# Designing a minibinder against the putative mRNA interferase YoeB

Our target is the putative mRNA interferase YoeB from Bacteroidota: MSFGFTSQFKKDFKKLKSENSKLSSKVMELLFSIEDCLNRPLEGIGQPELLKGNLARCYSRRINQKHRLIYTYSSKDKIELISCYGHYSDK

We start from this minibinder: DEYYFDESDYEFLEFVDHYIDKLVRELKSGDLDGDDRARIRRRIAVLEPMRRSLLEEIEEEEEEEEN

This is the structural model for those sequences.
Amino acid sequence: MSFGFTSQFKKDFKKLKSENSKLSSKVMELLFSIEDCLNRPLEGIGQPELLKGNLARCYSRRINQKHRLIYTYSSKDKIELISCYGHYSDK
Amino acid sequence: DEYYFDESDYEFLEFVDHYIDKLVRELKSGDLDGDDRARIRRRIAVLEPMRRSLLEEIEEEEEEEEN
């Protein structure tokens, strides 16, 4: 199993780390939970949920009140990390 | 004469590399049971391919060919 990264995710990660280094550590714990729960995508930490609408087929896990990790499964053993700064529906 | 770096690639690589070092030190110095050791080794195994992929991306960017 492997993780891929978008440019948006890497830019977001830099912003999280600048804001509070504990947030970047939280992202890592979410990634480990995703790996541990590979066959159970709605289980694990961060209140995972499957998104609807514009982000259909994407999953979300909570980093904190303001920020979410957004990702999708590009194959059964590969996950694409899309973004991790801000909340997609809180506009 | 412009030199373009993607700072986010380097920053993420450095973080991943540091996190792997932290986990390796925990394996060596902690009084851990076998389940905890296996968990830490699995976490390292998740991070090593990420580190390699980031390095390959950075090397490709730095080795742009003038062919």

Every structure and binding outcome here is a prediction from a modeled interface, not a measurement.

## 1. Positions 12 and 47

Our first candidate, Phe12Met/Leu47Ile, leaves predicted binding about the same. In the binder's first helix, Met12 still meets the target's Phe5, Phe9 and Phe13 but loses Lys10. In the second, Ile47 keeps target Phe32 and adds Met28. Perhaps loss and gain cancel. The starting design remains the running best.

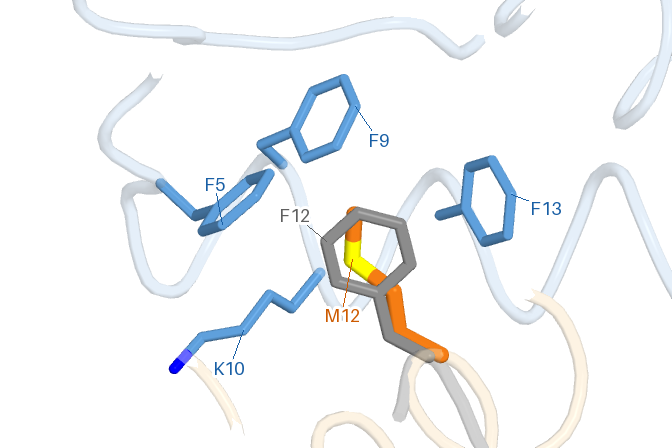
Phe12Met beside target Phe5, Phe9, Lys10 and Phe13, with the old side chain gray, the new one orange and target residues blue. Dashes in these pictures mark polar contacts in a single prediction; the text counts only contacts that most of the models share.

## 2. Position 15

Phe15Tyr is predicted to strengthen binding. The ring stays against target Phe13, Lys17, Ser24 and Met28, and now hydrogen-bonds to the Ser25 backbone. That bond may outweigh the loss of binder Glu11's salt bridge to target Lys17. We carry Tyr15 forward.

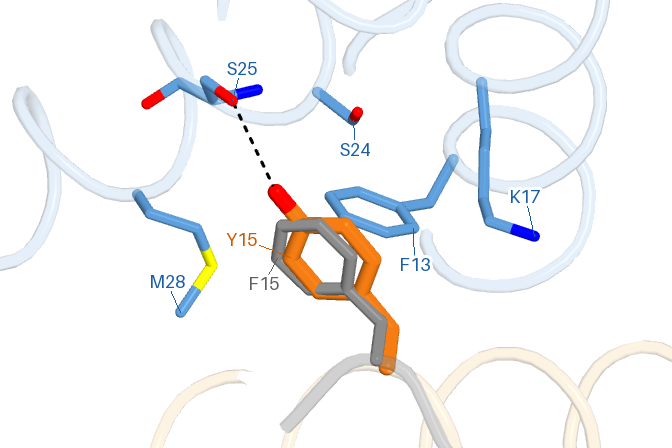
Phe15Tyr among target Phe13, Lys17, Ser24, Ser25 and Met28.

## 3. Position 19

Tyr19Phe underperforms in silico. This first-helix ring still touches target Met28 and Phe32, but without its hydroxyl it cannot hydrogen-bond to Glu29. Binder Arg43 also shifts its salt bridge from target Glu29 to Asp36. Losing Glu29 is the likely cost, and we keep tyrosine.

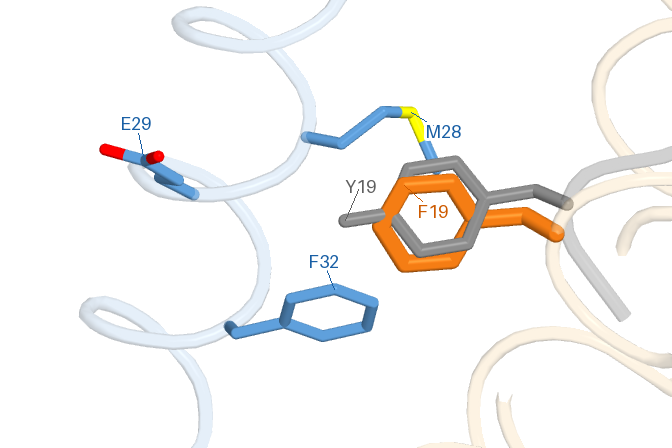
Tyr19Phe near target Met28, Glu29 and Phe32.

## 4. Positions 43 and 50

In the second helix, Arg43Gln/Met50Val is computed to be favorable. Gln43 gives up the salt bridge to target Glu29 but stays on Phe32. Val50 retains target Phe3 and Phe5, and binder Leu47 gains target Met28. Shorter side chains may seat the helix better, though we cannot credit either alone. Both enter the running best.

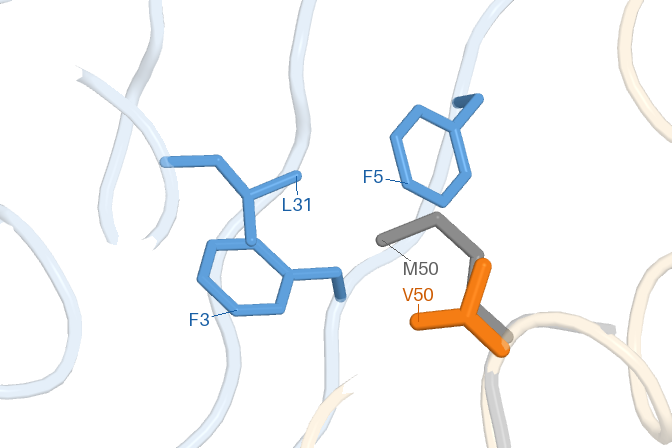
Met50Val with target Phe3, Phe5 and Leu31.

## 5. Positions 6 and 15

For Asp6Glu/Tyr15Trp, the predicted effect is negative. Loop residue 6 loses a glancing contact with target Lys11, while Trp15 has the same neighbors as tyrosine. The larger ring might fit less comfortably, but the contacts do not settle it. We keep neither.

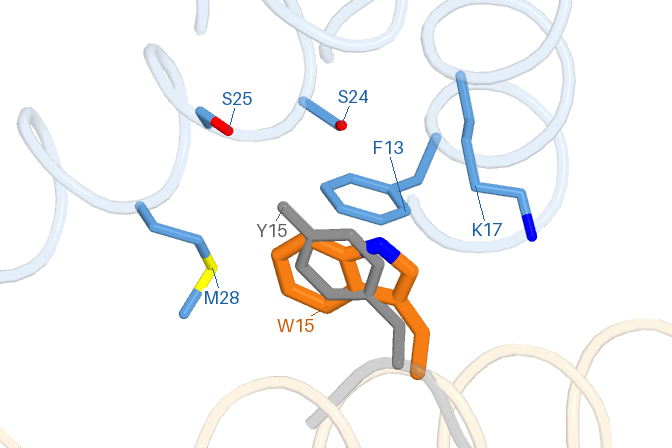
Tyr15Trp among target Phe13, Lys17, Ser24 and Met28.

## 6. Positions 11, 15 and 63

Glu11Ile/Tyr15Phe/Glu63Ala roughly matches the running best in silico. Ile11 still touches target Lys14 but cannot form glutamate's salt bridge. Possibly in compensation, binder residues 15 and 19 both gain target Ser25. Position 63 has no lasting contact either way. The running best stands.

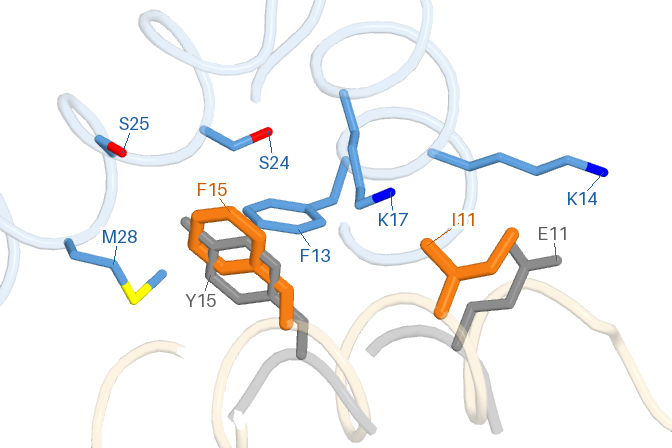
Tyr15Phe and Glu11Ile near target Phe13, Lys14, Lys17 and Met28.

## 7. Positions 43 and 57

Gln43Ile/Glu57Asp is expected to be a much weaker binder, so we drop it. Gln43 rests on target Phe32 and Glu57 pairs with target Lys10 in the running best, but this candidate cannot be reliably placed. Branching at 43 or shorter reach at 57 could be responsible.

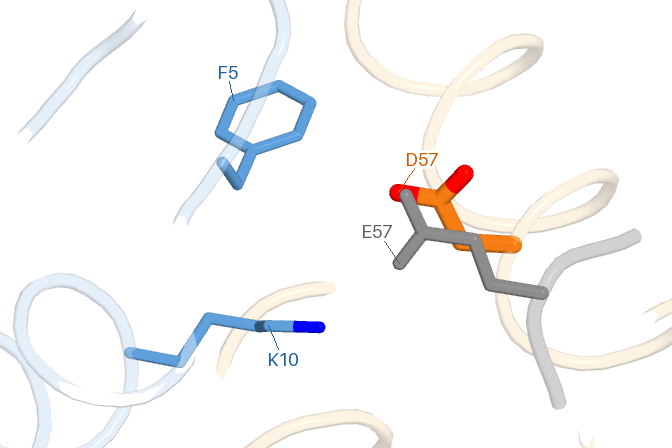
Glu57Asp with target Phe5 and Lys10.

## 8. Position 19 revisited

We see Tyr19Phe again, and now its predicted effect is neutral. Both rings contact target Met28 and Phe32. Why the difference from candidate 3? In this running best, tyrosine already lacks its bond to target Glu29, so removing the hydroxyl presumably costs little. Tyr19 stays.

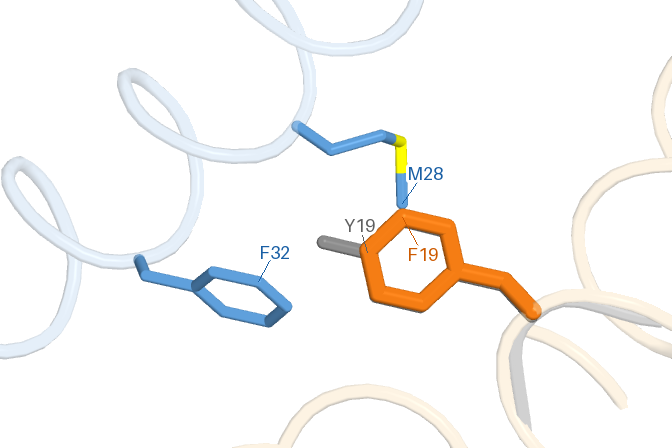
Tyr19Phe beside target Met28 and Phe32.

## 9. Positions 15 and 19

Tyr15Gln/Tyr19Phe is predicted to weaken binding. Gln15 keeps target Phe13 and Met28 and hydrogen-bonds to Ser25, but lets go of Lys17 and Ser24. Phe19 adds target Ser25, and binder Glu11 and Glu14 gain salt bridges to target Lys17. Since Tyr19Phe alone is neutral here, the missing ring at 15 is the likely cause. We set the pair aside.

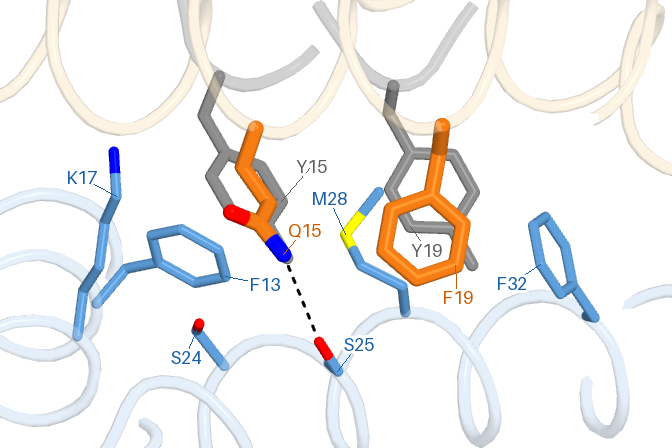
Tyr15Gln and Tyr19Phe facing target Phe13, Lys17, Ser25, Met28 and Phe32.

## 10. Positions 15, 54 and 57

Tyr15Phe/Leu54Phe/Glu57Gln outperforms the running best in silico. Where Leu54 only grazes target Phe5 and Lys10, Phe54 lies against both. Gln57 trades a salt bridge with target Lys10 for contact with Phe5 and a hydrogen bond to its backbone. Phe15 adds target Ser25. A closer fit around Phe5 plausibly explains the gain, although no substitution is isolated. All three carry forward.

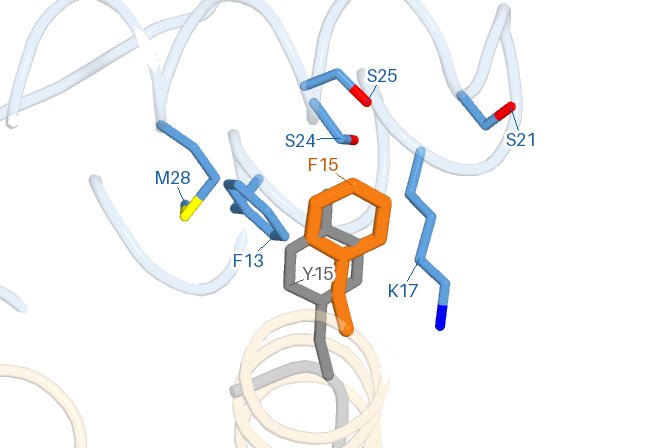
Tyr15Phe among target Phe13, Lys17, Ser24, Ser25 and Met28.

## 11. Positions 14, 19 and 37

Glu14Arg/Tyr19Phe/Arg37Ala is computed to be strongly unfavorable. Arg14 loses glutamate's salt bridge to target Lys17, while Phe19 keeps its neighbors and position 37 remains off the interface. Binder Glu7 and Ser8 also lose contacts with target Lys14 and Lys10, respectively. I suspect that a positive charge suits this lysine-rich stretch poorly. Nothing is kept.

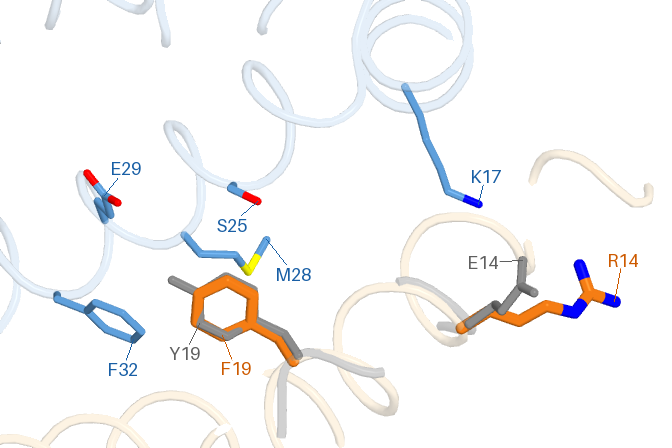
Tyr19Phe and Glu14Arg near target Lys17, Ser25, Met28 and Phe32.

## 12. Positions 15, 19 and 43

Phe15Ile/Tyr19Phe/Gln43Val underperforms badly in silico and is discarded. The original residues cover the target from Phe13 across Met28 to Phe32; for their replacements, we have no trustworthy arrangement to inspect. Isoleucine and valine branch near the backbone, and may fit these helical sites poorly.

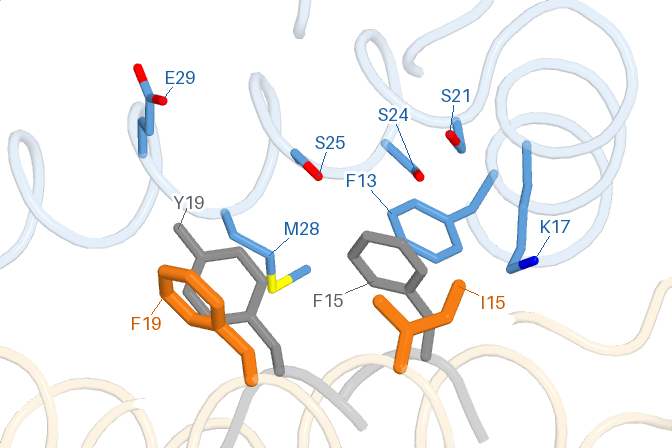
Phe15Ile and Tyr19Phe with target Phe13, Lys17, Ser25 and Met28.

## 13. Positions 47 and 54

The predicted effect of Leu47Ala/Phe54Leu is large and negative. Leu47 sits against target Phe32, whereas alanine merely brushes it and Met28. Leu54 keeps target Phe5 but loses Lys10. Both substitutions remove hydrophobic bulk, probably loosening the fit, so the running best is unchanged.

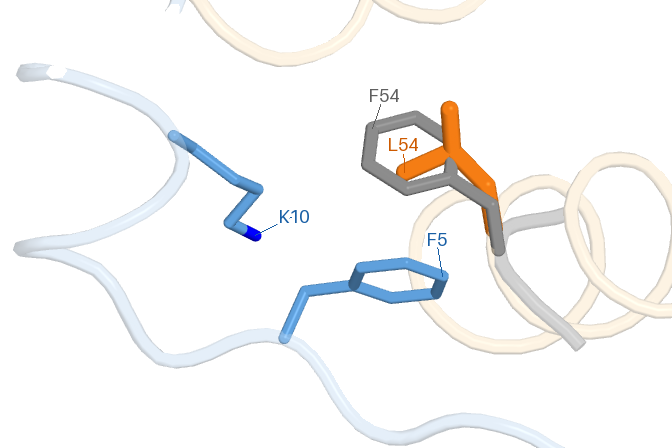
Phe54Leu beside target Phe5 and Lys10.

## 14. Positions 8 and 54

Ser8Asp/Phe54Trp is predicted to weaken binding sharply. Asp8 exchanges serine's close contacts with target Lys10 and Lys14 for a salt bridge to Lys14, and binder Glu7 loses its own bridge there. Trp54 retains target Phe5 and Lys10. Competing acids or an oversized ring could explain it. Neither substitution stays.

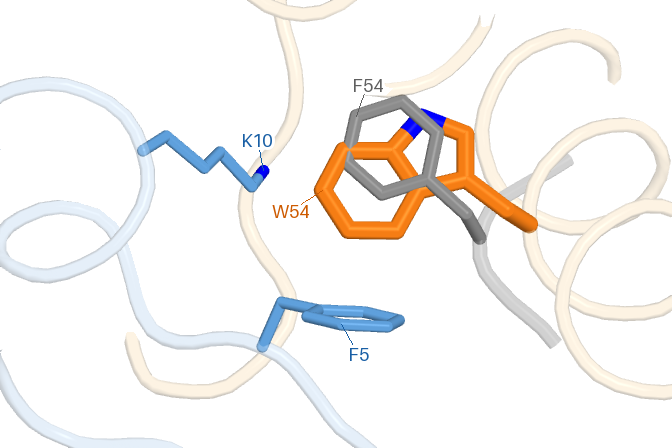
Phe54Trp beside target Phe5 and Lys10.

## 15. Positions 49 and 62

Pro49Ala/Glu62Tyr is expected to be a stronger binder. Before and after, residue 49 only skims target Met1 and Phe3, and residue 62 has no stable partner. Elsewhere, binder Ser53 gains target Phe5, while binder Asp9 loses packing against target Lys10. The contacts explain little, but removing a proline may regularize the second helix. We adopt both.

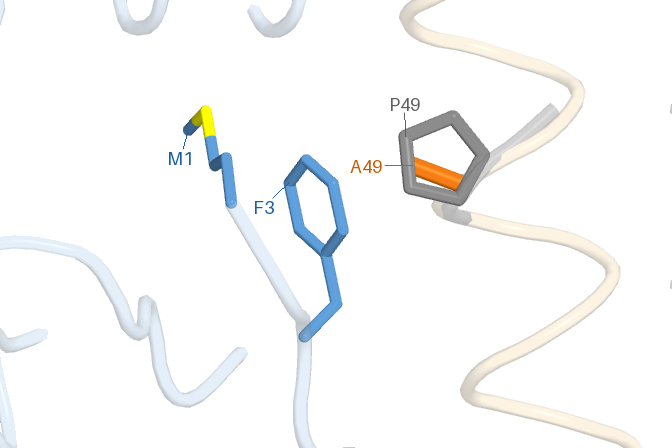
Pro49Ala near target Met1 and Phe3.

## 16. Positions 15, 23 and 50

With Phe15Tyr/Leu23Gln/Val50Glu, the predicted effect is strongly negative. No dependable complex emerges, so we reason from the old contacts. Phe15 occupies a site that has accepted tyrosine, and Leu23 hardly reaches target Phe32. Val50, however, lies against target Phe3 and Phe5, where burying a charge would probably be costly. We keep none.

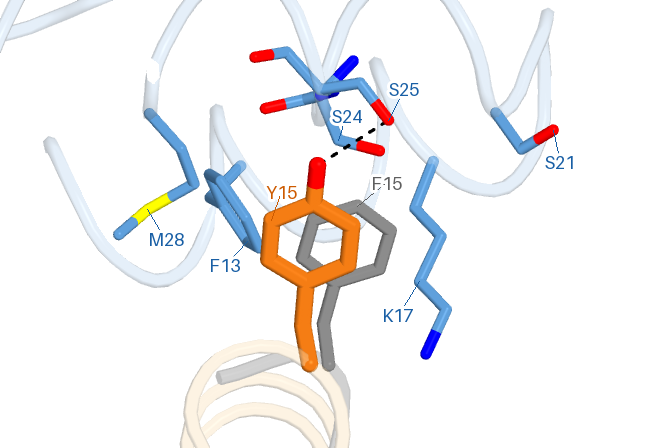
Phe15Tyr with target Phe13, Lys17, Ser24, Ser25 and Met28.

## 17. Positions 47 and 54 revisited

Leu47Phe/Phe54Ala is computed to be unfavorable. Phe47 adds target Met28 to Phe32, but binder Tyr19 loses its Phe32 contact. Ala54 keeps target Phe5 and gives up Lys10. Extra bulk at 47 may crowd Tyr19, or simply fail to repay the ring lost at 54. The running best holds.

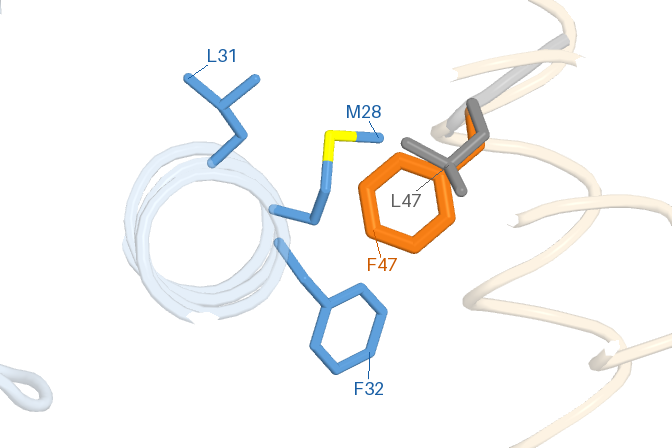
Leu47Phe near target Met28, Leu31 and Phe32.

## What this target wants

The overall best is candidate 15, carrying Arg43Gln/Pro49Ala/Met50Val/Leu54Phe/Glu57Gln/Glu62Tyr, with position 15 back at phenylalanine. It far outperforms the starting design in silico, and its interface is confidently modeled.

Here is its sequence: DEYYFDESDYEFLEFVDHYIDKLVRELKSGDLDGDDRARIRRQIAVLEAVRRSFLEQIEEEYEEEEN

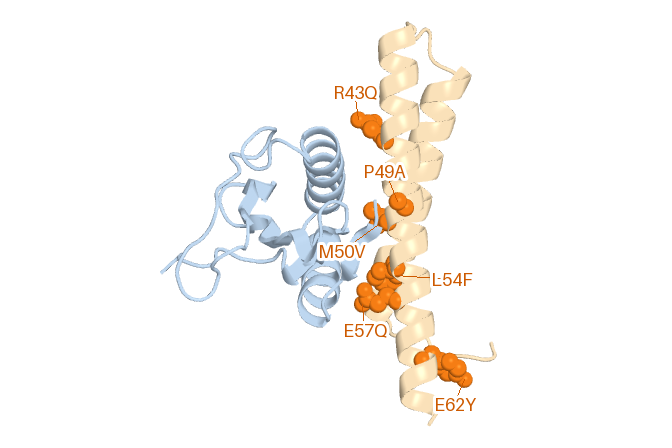
The final complex, with the target pale blue, the binder pale orange and side chains that differ from the start as orange spheres.

So what do the predictions favor? On the binder's first helix, they favor a hydrophobic face: Phe12 against the target's phenylalanine cluster, phenylalanine or tyrosine at 15 between target Phe13 and Met28, and a ring at 19 over target Met28 and Phe32. Alongside, acids at 7, 9, 11 and 14 complement the target's Lys10, Lys14 and Lys17.

On the second helix, they favor Gln43 and Leu47 against target Phe32, a compact nonpolar Val50 against target Phe3 and Phe5, and Phe54 with a hydrogen-bonding Gln57 around target Phe5. Alanine appears preferable to proline at 49.

The predictions argue against tryptophan or nonaromatic residues at 15, a positive charge at 14, an acid at 50, alanine at 47, and shrinking or enlarging Phe54. Most of these lessons come from combined substitutions, so treat each individual preference as an inference.